# Nanobody variants against a Uri superfamily endonuclease

The target is a Uri superfamily endonuclease from Bacillales.

Target sequence: MFNNQHTVYAIFFTLHSHTTVQVGKLGTIVFPSGNYIYVGSAKRNIQSRIQRHLQVEKRKHWHIDYIRPYSEITHVQTYSSELSECERVQQLFEQYRGQWVAKKFGSSDCRCFSHLIYYKQ

Starting nanobody, numbered sequentially rather than by an antibody scheme: EVQLVESGGGVVQPGGSLRLSCAASGFTFSIYAMSWVRQAPGKGPEWVSWILNDGDDTFYADSVKGRFTISRDNSKNTLYLQMNSLRPEDTALYYCATDFVVGGPFASSSQGTLVTVSS

Structure prediction before any mutation:
Amino acid sequence: MFNNQHTVYAIFFTLHSHTTVQVGKLGTIVFPSGNYIYVGSAKRNIQSRIQRHLQVEKRKHWHIDYIRPYSEITHVQTYSSELSECERVQQLFEQYRGQWVAKKFGSSDCRCFSHLIYYKQ
Amino acid sequence: EVQLVESGGGVVQPGGSLRLSCAASGFTFSIYAMSWVRQAPGKGPEWVSWILNDGDDTFYADSVKGRFTISRDNSKNTLYLQMNSLRPEDTALYYCATDFVVGGPFASSSQGTLVTVSS
């Protein structure tokens, strides 16, 4: 299903209503309804990582895990290591004319504002 | 360098109105959703409202819904909060932010603007 040689993934999902979520140590965030892209990476076993993200019932580990119960996954895209996780975030942000709604979501060590992109249709 | 400068606070009687402004510079204002957050004396930060980058959608905390209106002018890089029917419990330091964090630790690059509602 996914290319196991790929190391970067983008999970596309929708929130159908404005949703308040306590996202681990990041705090309580009010997420607007609409479309989202979460970008992450896995050095190995990208397929297993993606399958875990698709599951609703799980121990929360990543920031996206806290949103997952409220979200509808629309599709997943994978990428080679040609671009880093942060560079792919920037490329997708420009491609979808996105906006930022949740600072530090997905990585505190990245130069990106967030690894979560919001876009309205 | 990102800068957010709030203004428009002051002392007002219950039932009065104030309009707050947040001047933004050092970043592309039009690609960020913006919010207002307030912190009352001796309390933690409380999220007030957010607005999407083009102004098409807004959302309010229950405590201010119907009394406060958030808006923005992307041509002036400015965010606004119109506050009507002010109450003593609205007394707080108000600041703007580029994220939607509510109830958690809050990091602000600005000093805010003080609103005092008292008779």

All structures and outcomes here are computed predictions, and none has been confirmed by experiment.

## The loops facing target Gln99 to Val101

Step 1. How does the starting binder respond to Asn53 to Ile in CDR2 together with Pro105 to Asp in CDR3?

Result: It ranks far higher, and both substitutions are carried forward. Ile53 still lies against target Gln99 and hydrogen bonds to it through the backbone, but the asparagine's side-chain bond is gone. Pro105 grazes target Lys25, whereas Asp105 has no steady partner. Elsewhere, binder Trp50 and Asp99 gain hydrogen bonds to the target backbone, and the salt bridge to target Lys120 passes from binder Asp56 to Asp57. The gain may lie in these shifts, since the local contacts do not explain it.

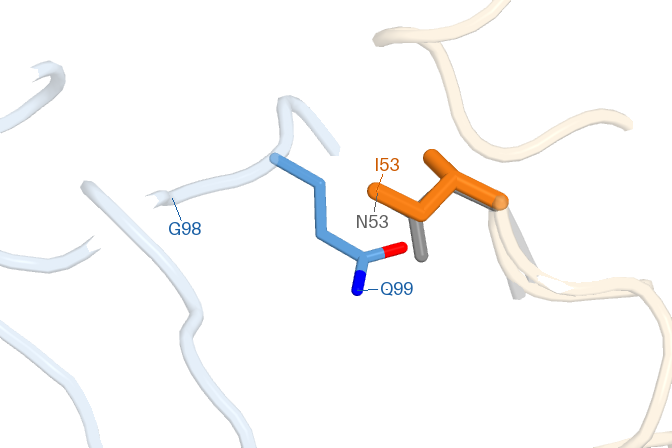
Asn53 to Ile beside target Gly98 and Gln99, with the old side chain in gray, the new one in orange and target residues in blue. In every panel, a dashed line is a polar contact in that particular model; only those that persist from model to model count as bonds in the text.

Step 2. What follows from Ile31 to Gly and Ala33 to Ile, both in the binder's CDR1?

Result: Predicted affinity decreases sharply, and neither is kept. Ile31 and Ala33 both form backbone hydrogen bonds with target Trp100, and Ile31 also rests on target Phe93. The variant cannot be placed reliably on the target. Glycine may loosen the loop, or a branched side chain at 33 may crowd the backbone pairing.

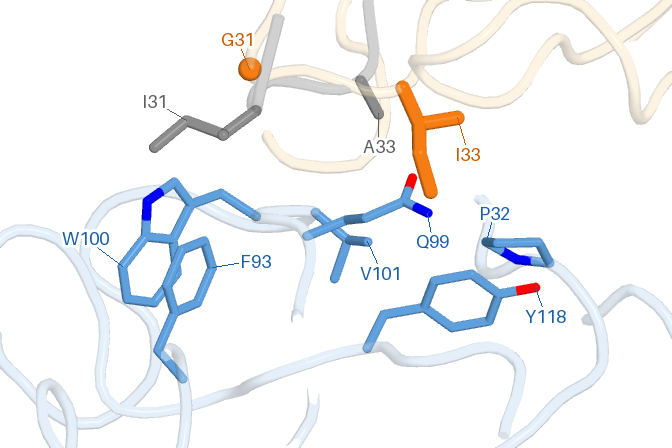
Ile31 to Gly and Ala33 to Ile near target Phe93, Trp100 and Val101.

Step 3. What does Phe100 to Pro do in the binder's CDR3?

Result: The variant ranks far lower than the best design so far. Phe100 packs against target Pro32 and Val101 and pairs with the latter's backbone. With proline, no dependable binding arrangement emerges. Proline lacks a backbone NH and restricts loop shape, so it plausibly disturbs the pairing as well as removing hydrophobic bulk.

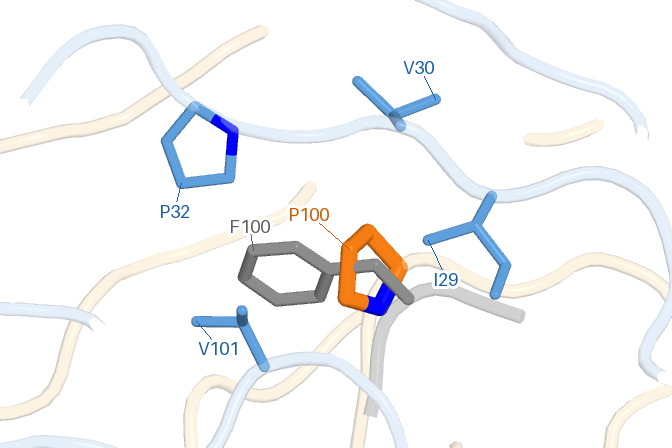
Phe100 to Pro among target Ile29, Val30, Pro32 and Val101.

Step 4. How does the binder fare with Tyr32 to Phe in CDR1 and Leu52 to Asn in CDR2?

Result: It is predicted to bind much worse. Tyr32 sits against target Trp100 and Phe113, and Leu52 against target Pro32 and Tyr118, but the variant's position is uncertain. Phenylalanine preserves the ring, while asparagine brings a polar amide to a hydrophobic contact. That makes position 52 the likelier cause, though the pair cannot prove it.

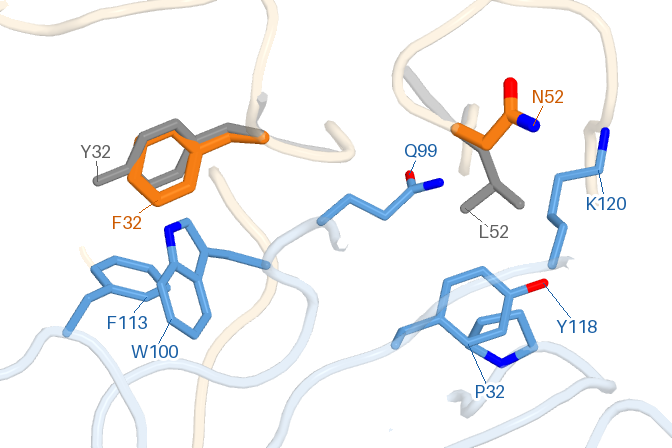
Tyr32 to Phe and Leu52 to Asn, laid onto the earlier design's pose, near target Pro32, Trp100, Phe113 and Tyr118.

## The target strand around Thr28 and neighboring surfaces

Step 5. What happens with Asp54 to Lys in CDR2 and Val102 to Thr in CDR3?

Result: There is a large decrease in predicted affinity. Asp54 forms a salt bridge with target Lys120, whereas Lys54 finds no lasting contact and carries the same charge as that lysine. Thr102 retains valine's backbone hydrogen bond with target Thr28. The lost charge pair is the visible difference, although threonine may contribute too.

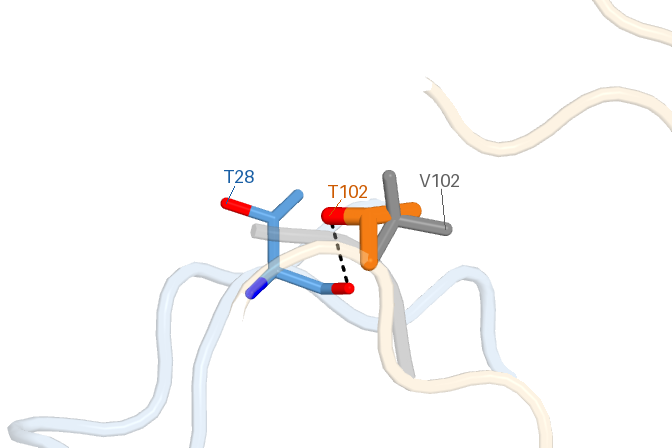
Val102 to Thr beside target Thr28.

Step 6. Where does the binder rank with Tyr32 to Leu and, in CDR3, Val101 to Gln?

Result: It ranks lower. Leu32 meets target Trp100 and Phe113, as tyrosine does. Gln101 keeps valine's contact with target Ile29 and adds a hydrogen bond to the backbone of target Lys103. That bond may fail to repay the loss of an aromatic ring or the placing of a polar group beside isoleucine.

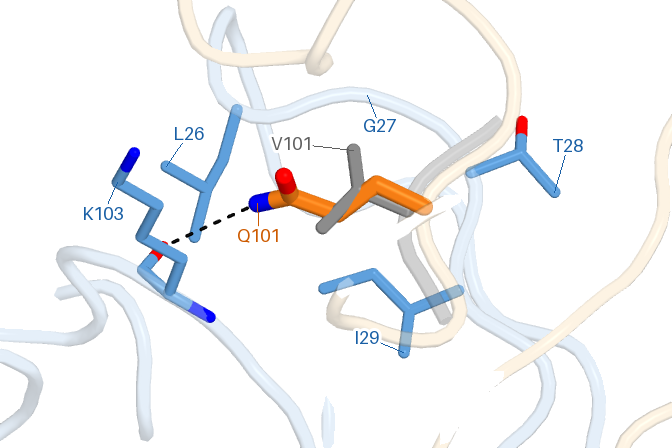
Binder Val101 to Gln near target Thr28, Ile29 and Lys103.

Step 7. What is the effect of Ala33 to Tyr with Phe59 to Gln, at the far end of CDR2?

Result: Predicted affinity decreases greatly. Ala33 pairs with the backbone of target Trp100, and Phe59 covers target His18 and Val30. The new complex is too uncertain for its contacts to be read. Tyrosine may be too large where the backbones approach, and glutamine offers less nonpolar surface than phenylalanine.

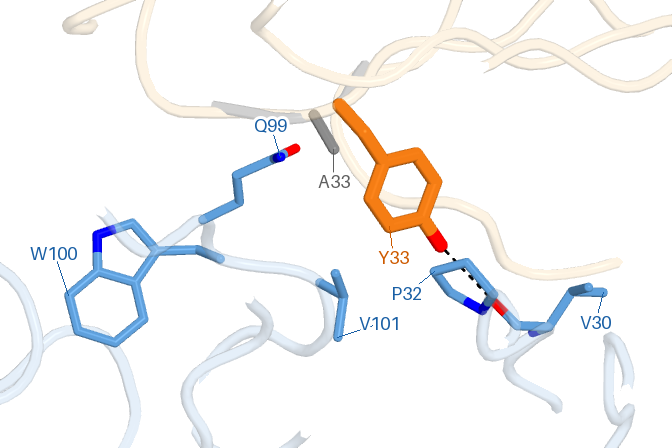
Ala33 to Tyr near target Gln99, Trp100 and Val101.

## CDR1 and the surface around target Val30

Step 8. How do Ile31 to Met and Asp54 to Tyr affect the binder?

Result: It is predicted to bind worse. Met31 reproduces isoleucine's packing against target Phe93 and its backbone bond with target Trp100. Tyr54 gives up the salt bridge to target Lys120 and only brushes target Arg97 and Gln99. As in step 5, losing the acid is a plausible cause, but it is not isolated.

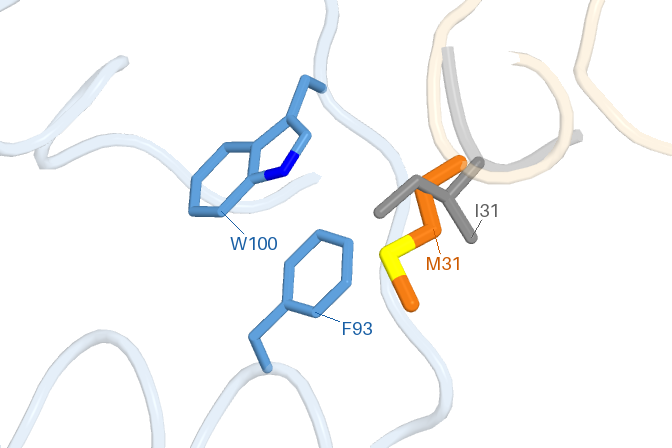
Ile31 to Met beside target Phe93 and Trp100.

Step 9. What does the binder substitution Phe59 to Gln do on its own?

Result: The design ranks lower. The ring's packing against target His18 and Val30 dwindles to a faint touch on the histidine, suggesting that this spot favors a broad nonpolar face. The decline is smaller than in step 7, which implies that Ala33 to Tyr adds a cost there.

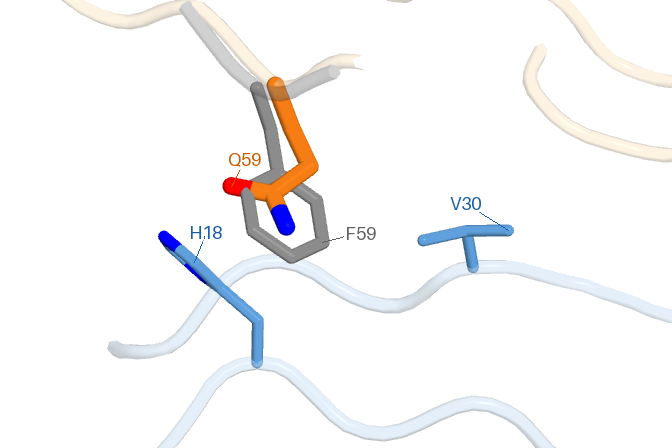
Phe59 to Gln beside target His18 and Val30.

Step 10. What comes of combining Thr98 to Ser and Phe100 to His in CDR3?

Result: The pair ranks far lower. Thr98 lightly touches target Trp100 and Phe113, and serine reaches only the latter. His100 shifts its backbone bond from target Val101 to Val30 and packs against both, leaving target Pro32. Binder Trp50 loses its hydrogen bond to target Val30, and binder Phe59 loses its packing there. A more polar ring may suit this hydrophobic patch poorly, though serine could share the blame.

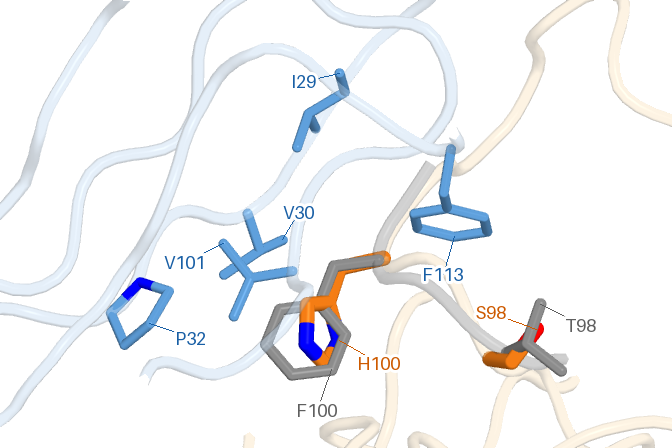
Thr98 to Ser and Phe100 to His near target Val30, Pro32, Val101 and Phe113.

Step 11. What if CDR1 carries Tyr32 to Leu and Ala33 to Ile?

Result: The variant is predicted to bind far worse. It has no reliable placement, so the fate of Tyr32's aromatic packing and Ala33's backbone bond, both involving target Trp100, is unknown. Each enlargement of Ala33 so far has ended this way, which suggests limited room, although each comes with another substitution.

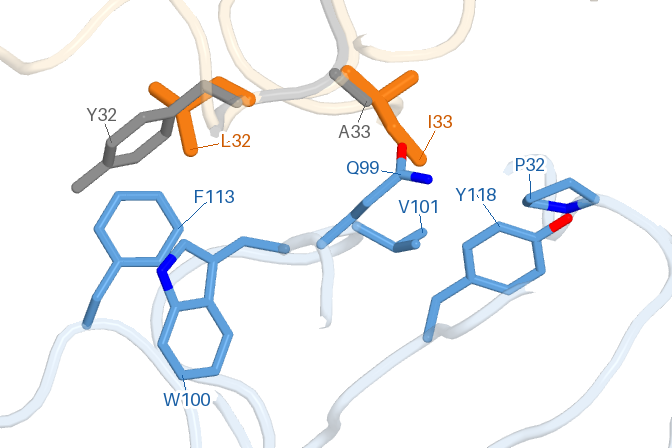
Tyr32 to Leu and Ala33 to Ile near target Trp100, Val101 and Phe113.

Step 12. How does the binder respond to Ile31 to Arg alone?

Result: Predicted affinity increases, and this becomes the best design so far. Arg31 preserves the packing against target Phe93 and the backbone bond with target Trp100. It adds a salt bridge to target Glu94 and a hydrogen bond to the backbone of target Gly98. Arginine's long stem appears to stand in for isoleucine on the helix while its charged tip reaches polar partners. Binder Ala33 also gains contact with target Val101, while binder Asp99 loses its bond to target Lys103.

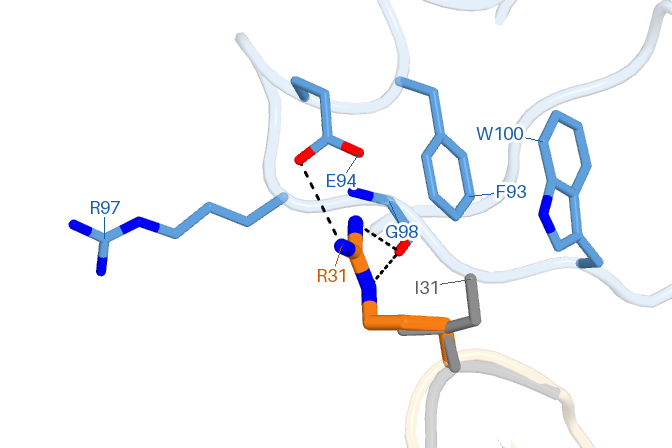
Ile31 to Arg near target Phe93, Glu94, Gly98 and Trp100.

## CDR3 beside target Thr28 and Lys103

Step 13. With Arg31 in the binder, what do Tyr32 to Ile and Val102 to His do?

Result: Together they rank far lower. Ile32 still meets target Trp100 and Phe113, and His102 keeps the backbone bond with target Thr28 while adding packing there. Other contacts are gained too, so the contacts alone do not explain the drop. Isoleucine may simply match the target's rings less well than tyrosine does.

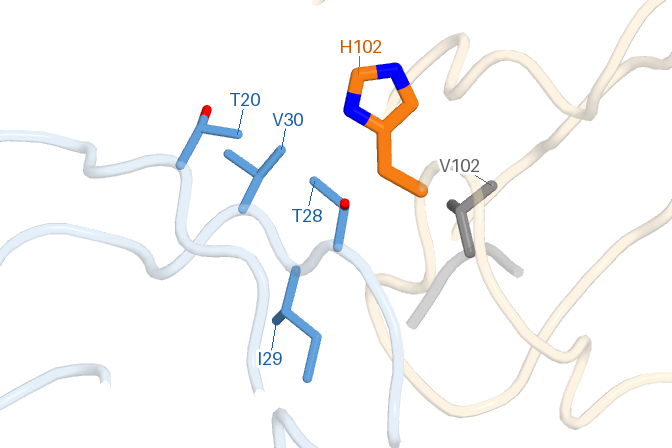
Val102 to His near target Thr20, Thr28, Ile29 and Val30.

Step 14. What is the outcome of Asp99 to Glu and Phe106 to Asn, at opposite ends of CDR3?

Result: Predicted affinity decreases. Glu99 lies against target Ala102 and Lys103, just as aspartate does. Phe106 has no persistent target contact, whereas Asn106 hydrogen bonds to the backbone of target Lys103. These contacts reveal no cause. The longer acid may fit less well, or phenylalanine may help support the binder's own loop.

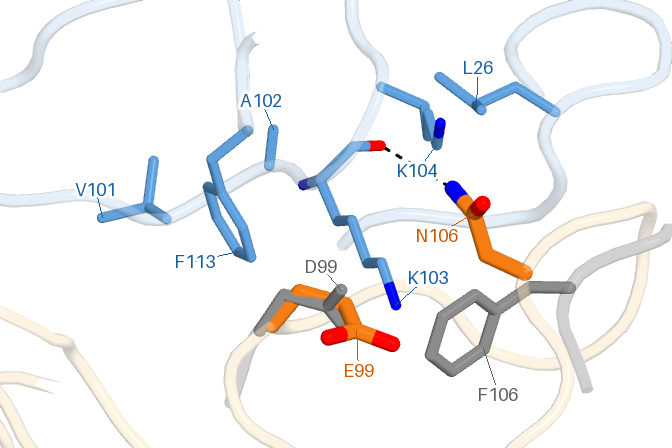
Asp99 to Glu and Phe106 to Asn near target Ala102, Lys103 and Lys104.

Step 15. How does the binder rank when Asp99 to Glu is paired instead with Leu52 to Gly?

Result: It ranks much lower than the best design so far. No trustworthy complex is predicted, leaving the new contacts unknown. Glycine removes the side chain that covers target Pro32 and Tyr118. Since Glu99 keeps aspartate's contacts in step 14, the missing leucine is the stronger suspect, in line with step 4.

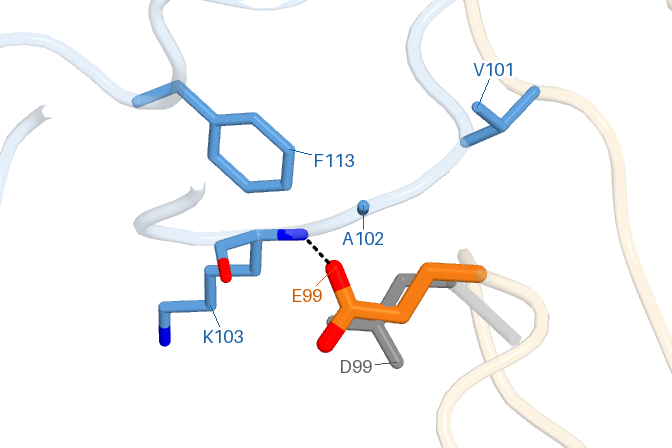
Asp99 to Glu near target Val101, Ala102, Lys103 and Phe113.

## The hydrophobic patch and its rim

Step 16. What happens when the binder takes Ile53 to Asn, restoring the starting residue, along with Phe100 to Ile?

Result: It is predicted to bind better, and both substitutions are carried forward. Asn53 regains its side-chain hydrogen bond to target Gln99. Ile100 keeps the packing and backbone bond with target Val101 but trades target Pro32 for Ile29. The salt bridge to target Lys120 returns from binder Asp57 to Asp56. Either the restored amide or the branched hydrophobic side chain could account for the gain, so Ile53 should not be assumed to explain step 1.

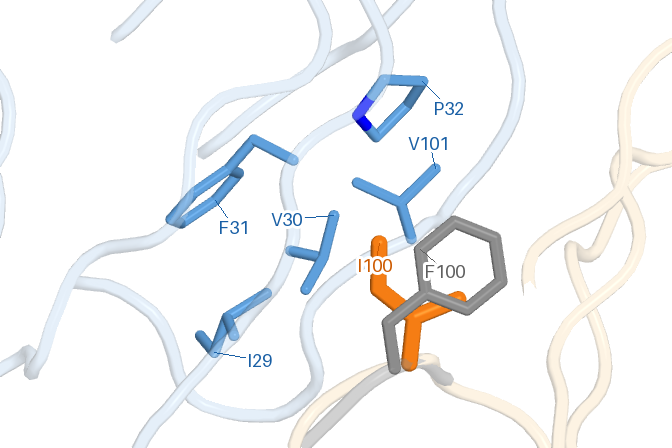
Phe100 to Ile among target Ile29, Phe31, Pro32 and Val101.

Step 17. What follows from Trp50 to Met, at the start of CDR2, with Ile100 to Leu?

Result: The design ranks lower. Trp50 spans target Val30 and Pro32 and hydrogen bonds to the valine's backbone. Met50, with no side-chain donor, retains only the valine packing. Leu100 exchanges target Ile29 for Pro32 and adds a backbone bond with target Val30. Losing the indole ring may outweigh that addition, though leucine's shape could also matter.

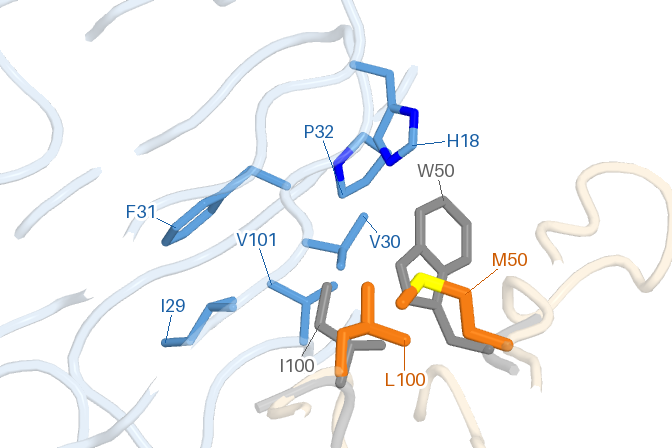
Trp50 to Met and Ile100 to Leu near target Ile29, Val30, Pro32 and Val101.

Step 18. How does Asp57 to Lys in CDR2 fare alongside Asp99 to Glu?

Result: Predicted affinity decreases steeply. Asp57 hydrogen bonds to target His18, and Asp99 rests on target Ala102 and Lys103, but the variant cannot be positioned with confidence. Lysine removes a hydrogen bond acceptor and brings positive charge near target Lys120, which may add to any cost of Glu99.

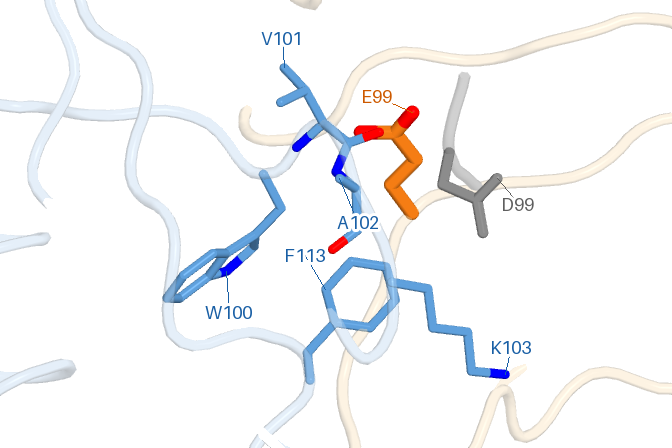
Asp99 to Glu, laid onto the earlier design's pose, near target Ala102, Lys103 and Phe113.

Step 19. What does Trp50 to Met do in combination with Gly103 to Phe in CDR3?

Result: The variant is predicted to bind much worse. Met50 keeps contact with target Pro32 but loses tryptophan's packing and hydrogen bond at target Val30. Gly103 skims target Leu26, Gly27 and Thr28, whereas Phe103 presses against the threonine. Binder Arg31 also loses its bonds to the backbone of target Phe93 and Gly98, hinting that the pair changes how the whole binder sits.

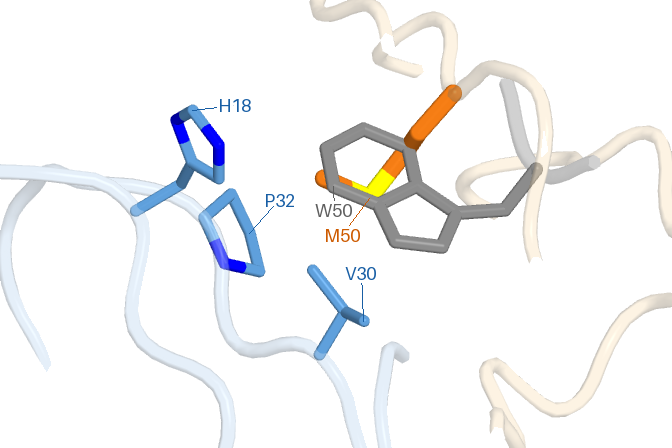
Trp50 to Met beside target His18, Val30 and Pro32.

## The whole interface

The best design overall comes from step 16 and ranks far higher than the start. It carries Ile31 to Arg, Phe100 to Ile and Pro105 to Asp, and its interface is predicted with confidence.

Final sequence: EVQLVESGGGVVQPGGSLRLSCAASGFTFSRYAMSWVRQAPGKGPEWVSWILNDGDDTFYADSVKGRFTISRDNSKNTLYLQMNSLRPEDTALYYCATDIVVGGDFASSSQGTLVTVSS

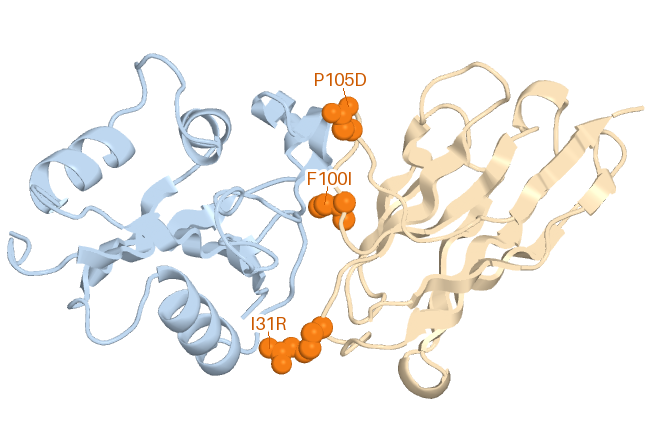
The final complex, with the target in pale blue, the binder in pale orange and the side chains that differ from the start as orange spheres.

The predictions favor a binder that pairs its backbone with the target's: binder positions 31 and 33 with target Trp100, position 100 with target Val101, and position 102 with target Thr28. Around these bonds they favor nonpolar packing, with isoleucine or phenylalanine at binder position 100, leucine at 52, and aromatic rings at 32, 50 and 59. Position 33 appears best kept small.

At the rim, the predictions favor complementary charge: binder Arg31 for target Glu94, and acids at binder positions 54, 56 and 57 near target Lys120 and His18. Single substitutions support only the preferences for Arg31, for Phe59 and against Pro100, so the rest is inferred from pairs and contacts.

The rankings argue against proline or histidine at binder position 100, bulk at 33 or 103, lysine in place of the CDR2 acids, and glutamate at 99. They also discourage trading a hydrophobic side chain for an extra hydrogen bond, since a variant can gain contacts while its predicted affinity decreases.